Client: The target is the ribonuclease P protein component from Bacillota: MEKKGRITKNSEYQQVFQHGKSVASRGLVLIMLKNNANGNRTGFITSKKIGNAVIRNRVKRLLRETYKMYAADLATGYDLVFVARRPAAGFDFKQAAAEMRRVLQRGGLFTV

The starting minibinder is: EEEFDFDLTPEFLISLLKALGKENPELFKELKKRAEEAMRKASTNEEAKSFLFDIFEEAADEQ

Consultant: All the structures and binding effects discussed here are inferred by computation, not observed in experiments.

Client: What happens with Leu16→Met, Phe53→Arg and Glu57→Gln in the binder?

Consultant: Predicted affinity falls sharply, and no reliable bound arrangement emerges. In the starting design, Leu16 in helix 1 rests against the target's Phe17, Ile31 and Val83. In helix 3, Phe53 lies on the target's Ser47, Lys49 and Ile50, while Glu57 forms a salt bridge with its Arg85. Adding a positive charge and removing a negative one probably suits this basic patch badly, though the replacements cannot be judged separately.

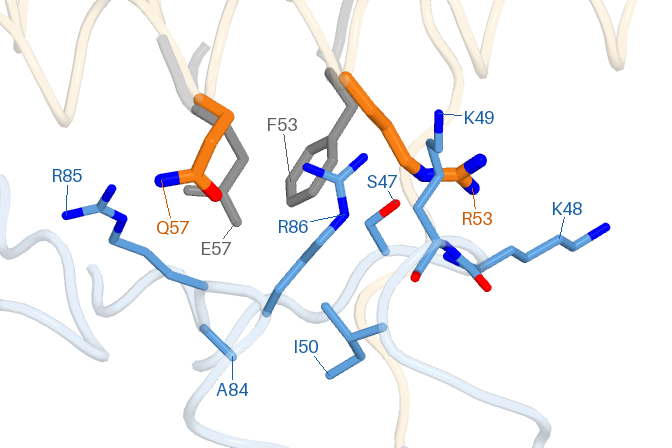
Glu57→Gln and Phe53→Arg overlaid on the earlier pose near target Lys49, Ile50, Arg85 and Arg86, with old side chains gray, new ones orange and target residues blue. Here and below, any dashes link polar atoms that lie close in one sampled model; the text follows the consensus of the predictions, so the two can differ.

Client: How about Phe4→Tyr, Lys22→Asp, Phe53→Arg and Asp61→Asn?

Consultant: This candidate is expected to be a far weaker binder, with no trustworthy pose. Originally, the binder's loop residue Phe4 touches target Tyr13 and Ile45, Lys22 meets target His19 and Gly20, and Asp61 pairs with target Arg85. Arg53 appears again, making it a suspect, but the lost negative charge at 61 could matter too.

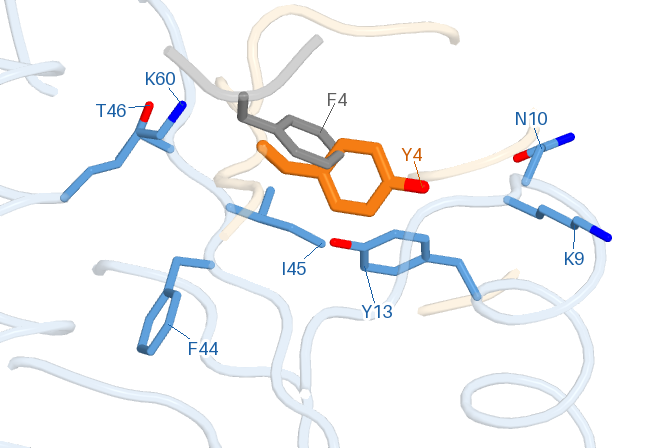
Phe4→Tyr overlaid on the earlier pose near target Tyr13, Ile45 and Lys60.

Client: And Leu16→Ile alone?

Consultant: That is predicted to be advantageous, and it becomes the running best. Leucine reaches the target's Phe17, Ile31 and Val83, whereas isoleucine keeps only Phe17. Elsewhere, binder Phe56 gains contact with target Arg85. The branch nearer the backbone may let the helices settle differently, but the contacts do not clearly explain the gain.

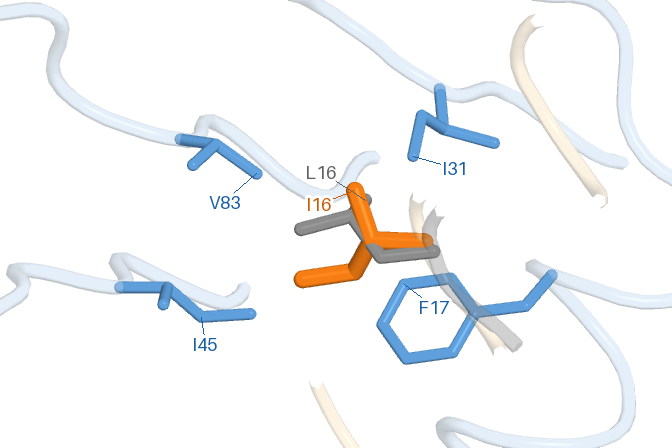
Leu16→Ile beside target Phe17, Ile31, Ile45 and Val83.

Client: With Ile16 in place, what about Glu1→Ala, Glu23→Met, Glu57→Asp and Asp61→Tyr?

Consultant: The set is predicted to be severely damaging, leaving the pose uncertain. In the running best, Glu1 pairs with target Lys3 and Glu23 only grazes target Lys21. Glu57 bridges to the target's Arg85 and Arg86, and Asp61 to Arg85. Three negative charges disappear, and the shorter aspartate at 57 may not reach as glutamate does.

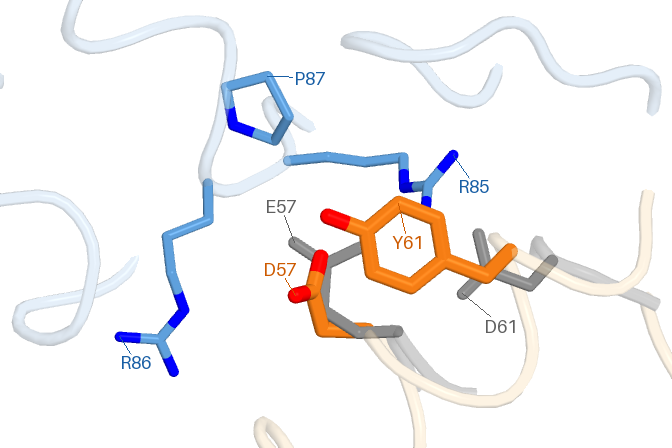
Glu57→Asp and Asp61→Tyr beside target Arg85, Arg86 and Pro87.

Client: What comes of Glu3→Leu, Phe12→Tyr, Phe56→Thr and Ala60→Met?

Consultant: This is a much poorer predicted binder, and it sits differently on the target. Phe56 covers target Val29, Val83 and Arg85, while threonine makes no lasting contact. Tyr12 keeps target Phe17 but loses Tyr13 and Ile45. Leu3 trades a salt bridge to target Arg6 for contact with Lys48 and Arg56, and Met60 reaches beyond target Arg85 to Ser47 and Val83. Binder Ser15 also loses its hold. The new contacts apparently cannot compensate, though no single cause is isolated.

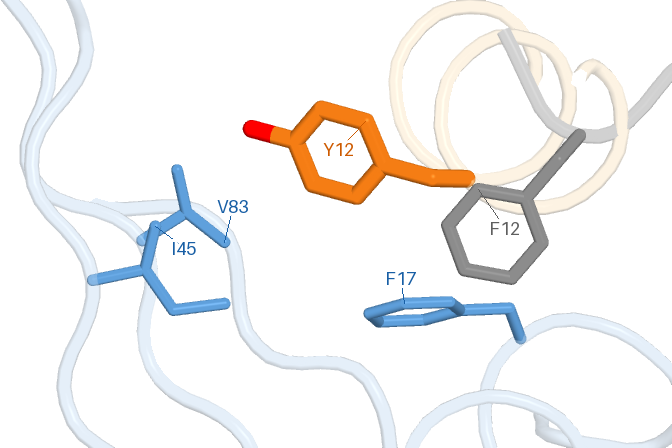
Phe12→Tyr near target Phe17, Ile45 and Val83, with the old binder overlaid on the new pose.

Client: What does Glu46→Tyr do by itself?

Consultant: Predicted affinity drops steeply, and the binder finds no convincing placement. Glu46, in helix 3, forms a salt bridge with the target's Lys48. A bulky, neutral tyrosine cannot reproduce that pairing, which suggests the charge helps hold the helix in position.

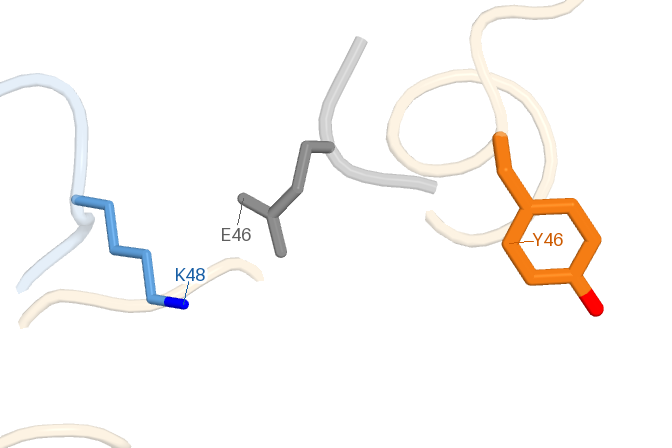
Glu46→Tyr overlaid on the earlier pose beside target Lys48.

Client: And Lys22→Leu?

Consultant: The candidate is expected to bind far more weakly, without a dependable pose. In the running best, Lys22 lies against the target's Gln18 and His19. This polar edge may prefer a long, flexible side chain with a charged tip to a branched, oily one, although such modest contacts hardly explain so large a loss.

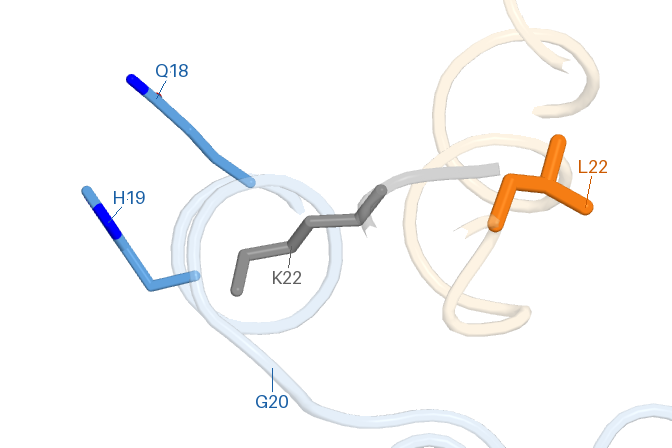
Lys22→Leu overlaid on the earlier pose near target Gln18, His19 and Gly20.

Client: How does Glu57→Gln fare on its own?

Consultant: It is predicted to be strongly damaging. Glutamine preserves the packing against target Arg85 and Arg86 and the hydrogen bonds involving backbone atoms, but both salt bridges vanish. Binder Lys22 also swaps packing on target His19 for a hydrogen bond to its backbone. Since glutamine is nearly the same shape as glutamate, the negative charge is very likely what matters.

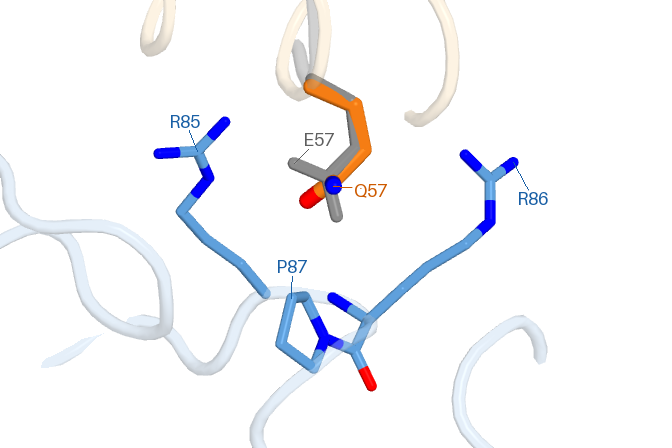
Glu57→Gln beside target Arg85, Arg86 and Pro87.

Client: What about Glu57→Arg, Ala60→Pro and Gln63→Arg?

Consultant: Together they make a far poorer predicted binder, whose placement is unresolved. Arg57 puts a positive charge where glutamate pairs with the target's arginines. Proline may distort helix 3 where Ala60 touches target Arg85, and the terminal arginine replaces a glutamine that hydrogen-bonds to target Ser22. Any of these could contribute.

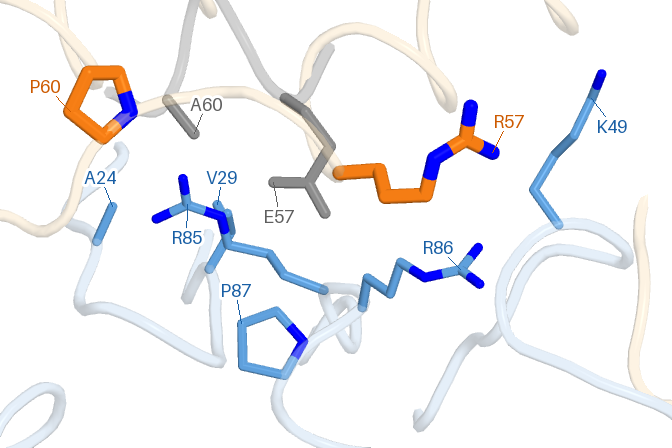
Glu57→Arg and Ala60→Pro near target Val29, Arg85 and Arg86.

Client: How do Glu1→Asn, Thr9→Ser and Ala19→Thr turn out?

Consultant: Predicted affinity rises, so all three join Ile16 in the running best. Ala19, in helix 1, packs against target Phe17 and Ile31, whereas threonine's hydroxyl allows a hydrogen bond to the Phe17 backbone. Asn1 gives up the salt bridge to target Lys3, and position 9 has no persistent contact either way. Binder Phe6 gains target Phe17 and Ile45, and Lys22 bonds to the target's Gly20 backbone, while Phe12 loses target Tyr13 and Gln63 loses target Ser22. Thr19 is a plausible contributor, but its effect is not isolated.

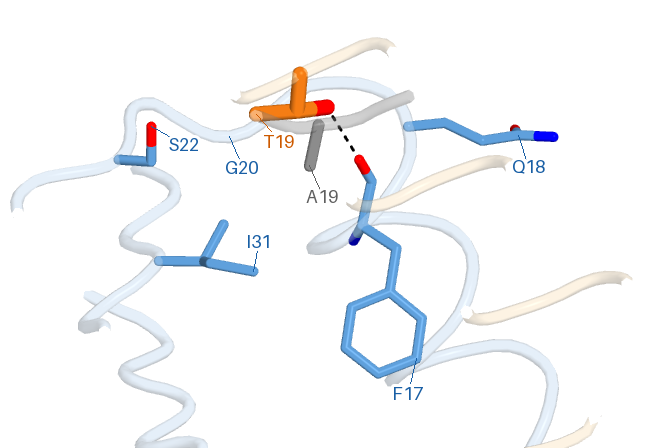
Ala19→Thr among target Phe17, Gly20, Ser22 and Ile31.

Client: From there, what about Glu2→Lys, Leu20→Ile and Phe53→Leu?

Consultant: Predicted affinity falls a long way, with no credible pose. Glu2 hydrogen-bonds to target Asn57, and Leu20 only brushes target Ser22 and Val29. Leucine at 53 stays hydrophobic but lacks the broad ring that covers target Ser47, Lys49 and Ile50. That may be costly, as may reversing the charge at position 2 near a basic protein.

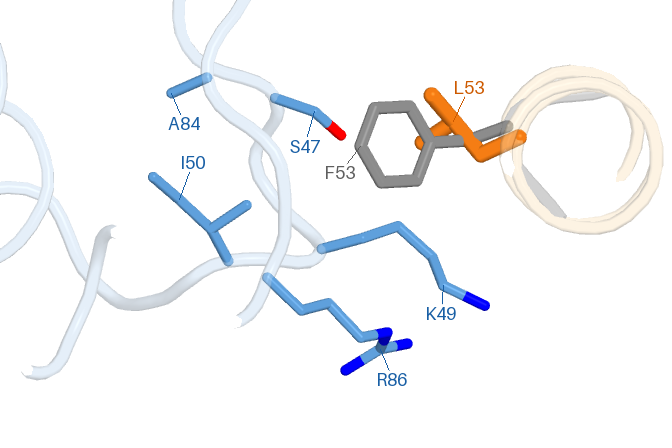
Phe53→Leu overlaid on the earlier pose near target Ser47, Lys49, Ile50 and Arg86.

Client: And Ser15→Leu alone?

Consultant: It is expected to be a much weaker binder. Ser15, in helix 1, hydrogen-bonds to the target's Gln14 and touches Phe17. Leucine keeps Phe17 and adds Gln18, but the hydrogen bond goes and the binder shifts, bringing its Phe4 against target Gly43. This spot seems to favor a small hydrogen-bonding group over extra bulk.

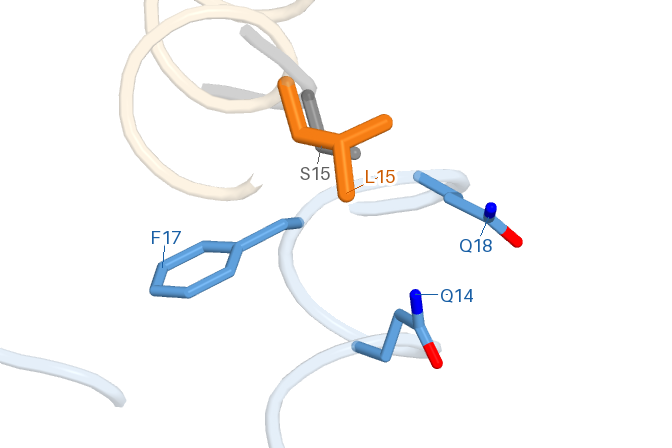
Ser15→Leu beside target Gln14, Phe17 and Gln18.

Client: What does Leu8→Pro do?

Consultant: It gives a poorer predicted binder. Leu8, in the loop before helix 1, touches both Phe17 and Ile45 of the target, while proline reaches only Ile45. Binder Glu3 gains a salt bridge to target Arg6, and Gln63 regains its bond to target Ser22, but in this setting these apparently do not offset the lost hydrophobic contact.

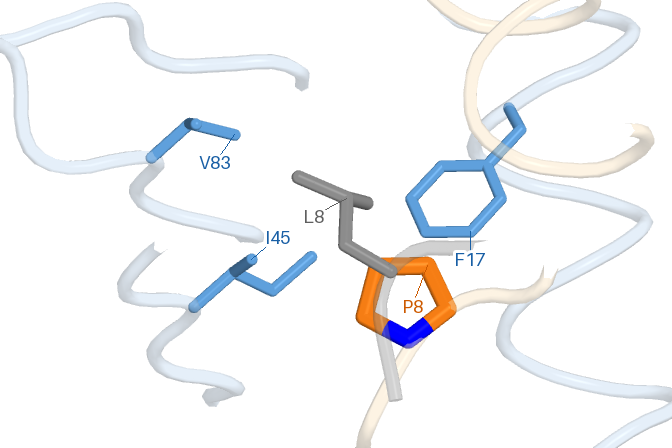
Leu8→Pro near target Phe17, Ile45 and Val83.

Client: How about Phe6→Tyr, Leu8→Met, Ser15→Asp and Leu20→Ser?

Consultant: That combination is predicted to be highly damaging, and no pose is well supported. Phe6 nestles among target Tyr13, Phe17 and Ile45, with Leu8 sharing the last two. An added hydroxyl, or a charge in place of Ser15 beside target Phe17, may suit this oily surface poorly. Serine at 20 could also loosen the binder's own fold.

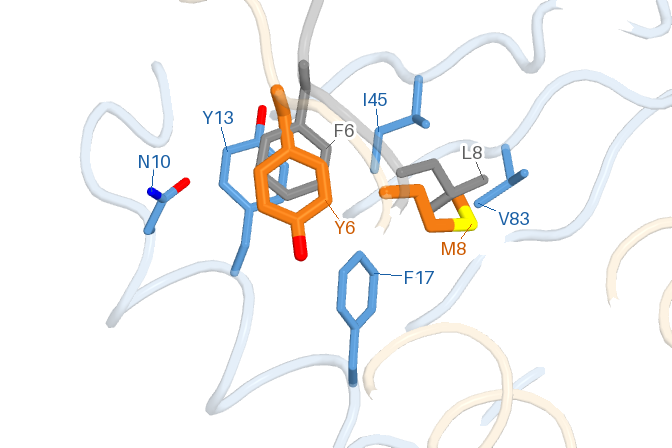
Phe6→Tyr and Leu8→Met near target Tyr13, Phe17 and Ile45.

Client: What happens with Glu2→Gly, Leu8→Gln and Glu57→Gln?

Consultant: Predicted affinity plunges, leaving the bound arrangement in doubt. Gly2 has no side chain to bond with target Asn57, and Gln8 brings a polar group to where leucine meets target Phe17 and Ile45. Gln57 cannot form the salt bridge to target Arg85. Given its earlier effect alone, it may account for much of the loss.

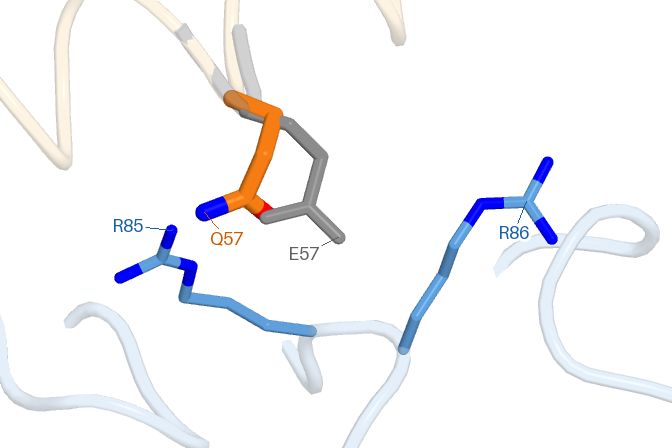
Glu57→Gln overlaid on the earlier pose beside target Arg85 and Arg86.

Client: And Leu8→Val, Phe12→Leu and Leu20→Pro?

Consultant: This is a far poorer predicted binder, with no settled pose. In the running best, Phe12 lies against target Asn10, Gln14 and Phe17, next to Leu8. Both side chains shrink without gaining any polar group to engage the target. Proline at 20 may also disrupt helix 1, so the cause remains ambiguous.

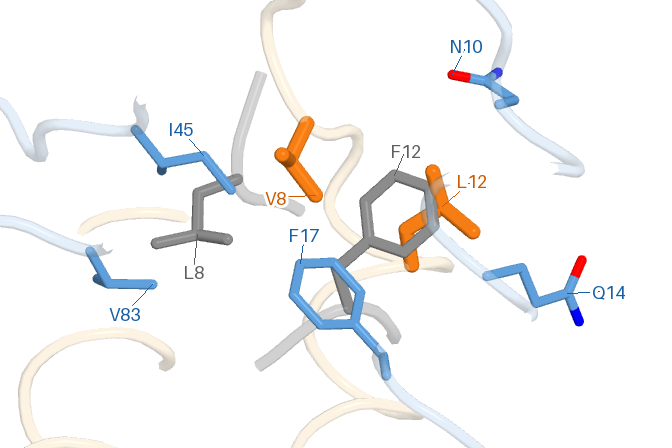
Phe12→Leu and Leu8→Val near target Asn10, Gln14, Phe17 and Ile45.

Client: What about Phe4→Gly, Leu8→Pro, Phe12→Gln and Leu13→Tyr?

Consultant: The candidate is expected to be a stronger binder, and all four replacements enter the running best. Gln12 keeps contact with target Phe17 and hydrogen-bonds to Asn10 and Gln14, which phenylalanine only leans on. Gly4 gives up a faint touch on target Lys60, and the binder's new Tyr13 just reaches target Ile45 and Ser47. Binder Asp5 gains a salt bridge to target Arg64 and packing on Lys60; Phe53 gains target Arg86, while Phe6 loses target Ile45. Pro8 again touches only Ile45. Because it is predicted to hurt alone, its partners probably outweigh it or change its setting.

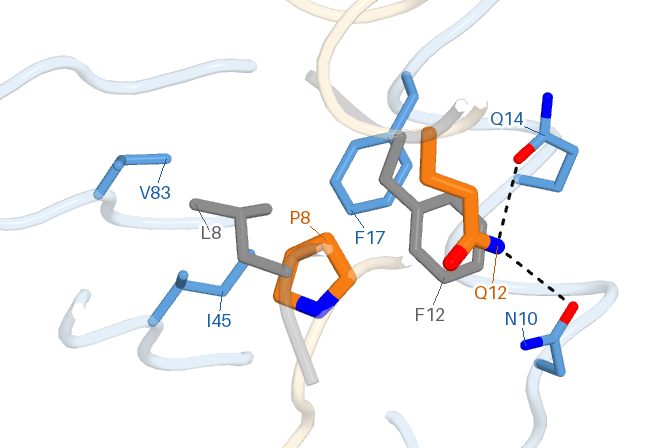
Phe12→Gln and Leu8→Pro near target Asn10, Gln14, Phe17 and Ile45.

Client: Which design is best overall?

Consultant: That last candidate, a far better predicted binder than the start, with a confidently modelled interface. It carries Glu1→Asn, Phe4→Gly, Leu8→Pro, Thr9→Ser, Phe12→Gln, Leu13→Tyr, Leu16→Ile and Ala19→Thr: NEEGDFDPSPEQYISILKTLGKENPELFKELKKRAEEAMRKASTNEEAKSFLFDIFEEAADEQ

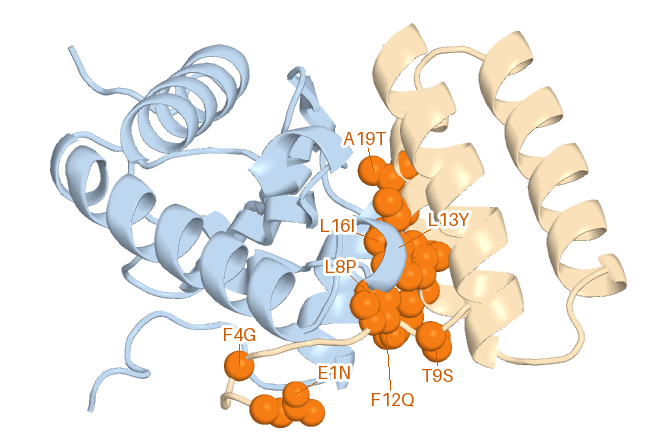
The final complex, with the target pale blue, the binder pale orange and side chains that differ from the start as orange spheres.

Client: So what does this target want from a binder?

Consultant: The predictions favor acidic side chains facing its basic residues. Binder Glu57 at target Arg85 and Glu46 at Lys48 have the clearest support. Binder Asp54 pairs with target Lys49 and Arg86, Asp61 with Arg85, and Asp5 with Lys60 and Arg64.

They also favor hydrophobic cover: binder Phe53 over target Lys49 and Ile50, Phe56 over Val29 and Val83, and Phe6 and Ile16 around Phe17. The aromatics are never replaced alone, so their individual importance is less certain.

Around that packing, the models prefer well-placed hydrogen bonds: binder Ser15 to target Gln14, Lys22 to the Gly20 backbone and, judging from combined replacements, Gln12 to Asn10 and Gln14 and Thr19 to the Phe17 backbone.

The predictions argue against removing the negative charge at binder position 46 or 57, putting leucine at 15 or 22, and introducing Pro8 by itself. More tentatively, they disfavor positive charges facing the target's basic patch and proline within the binder's helices.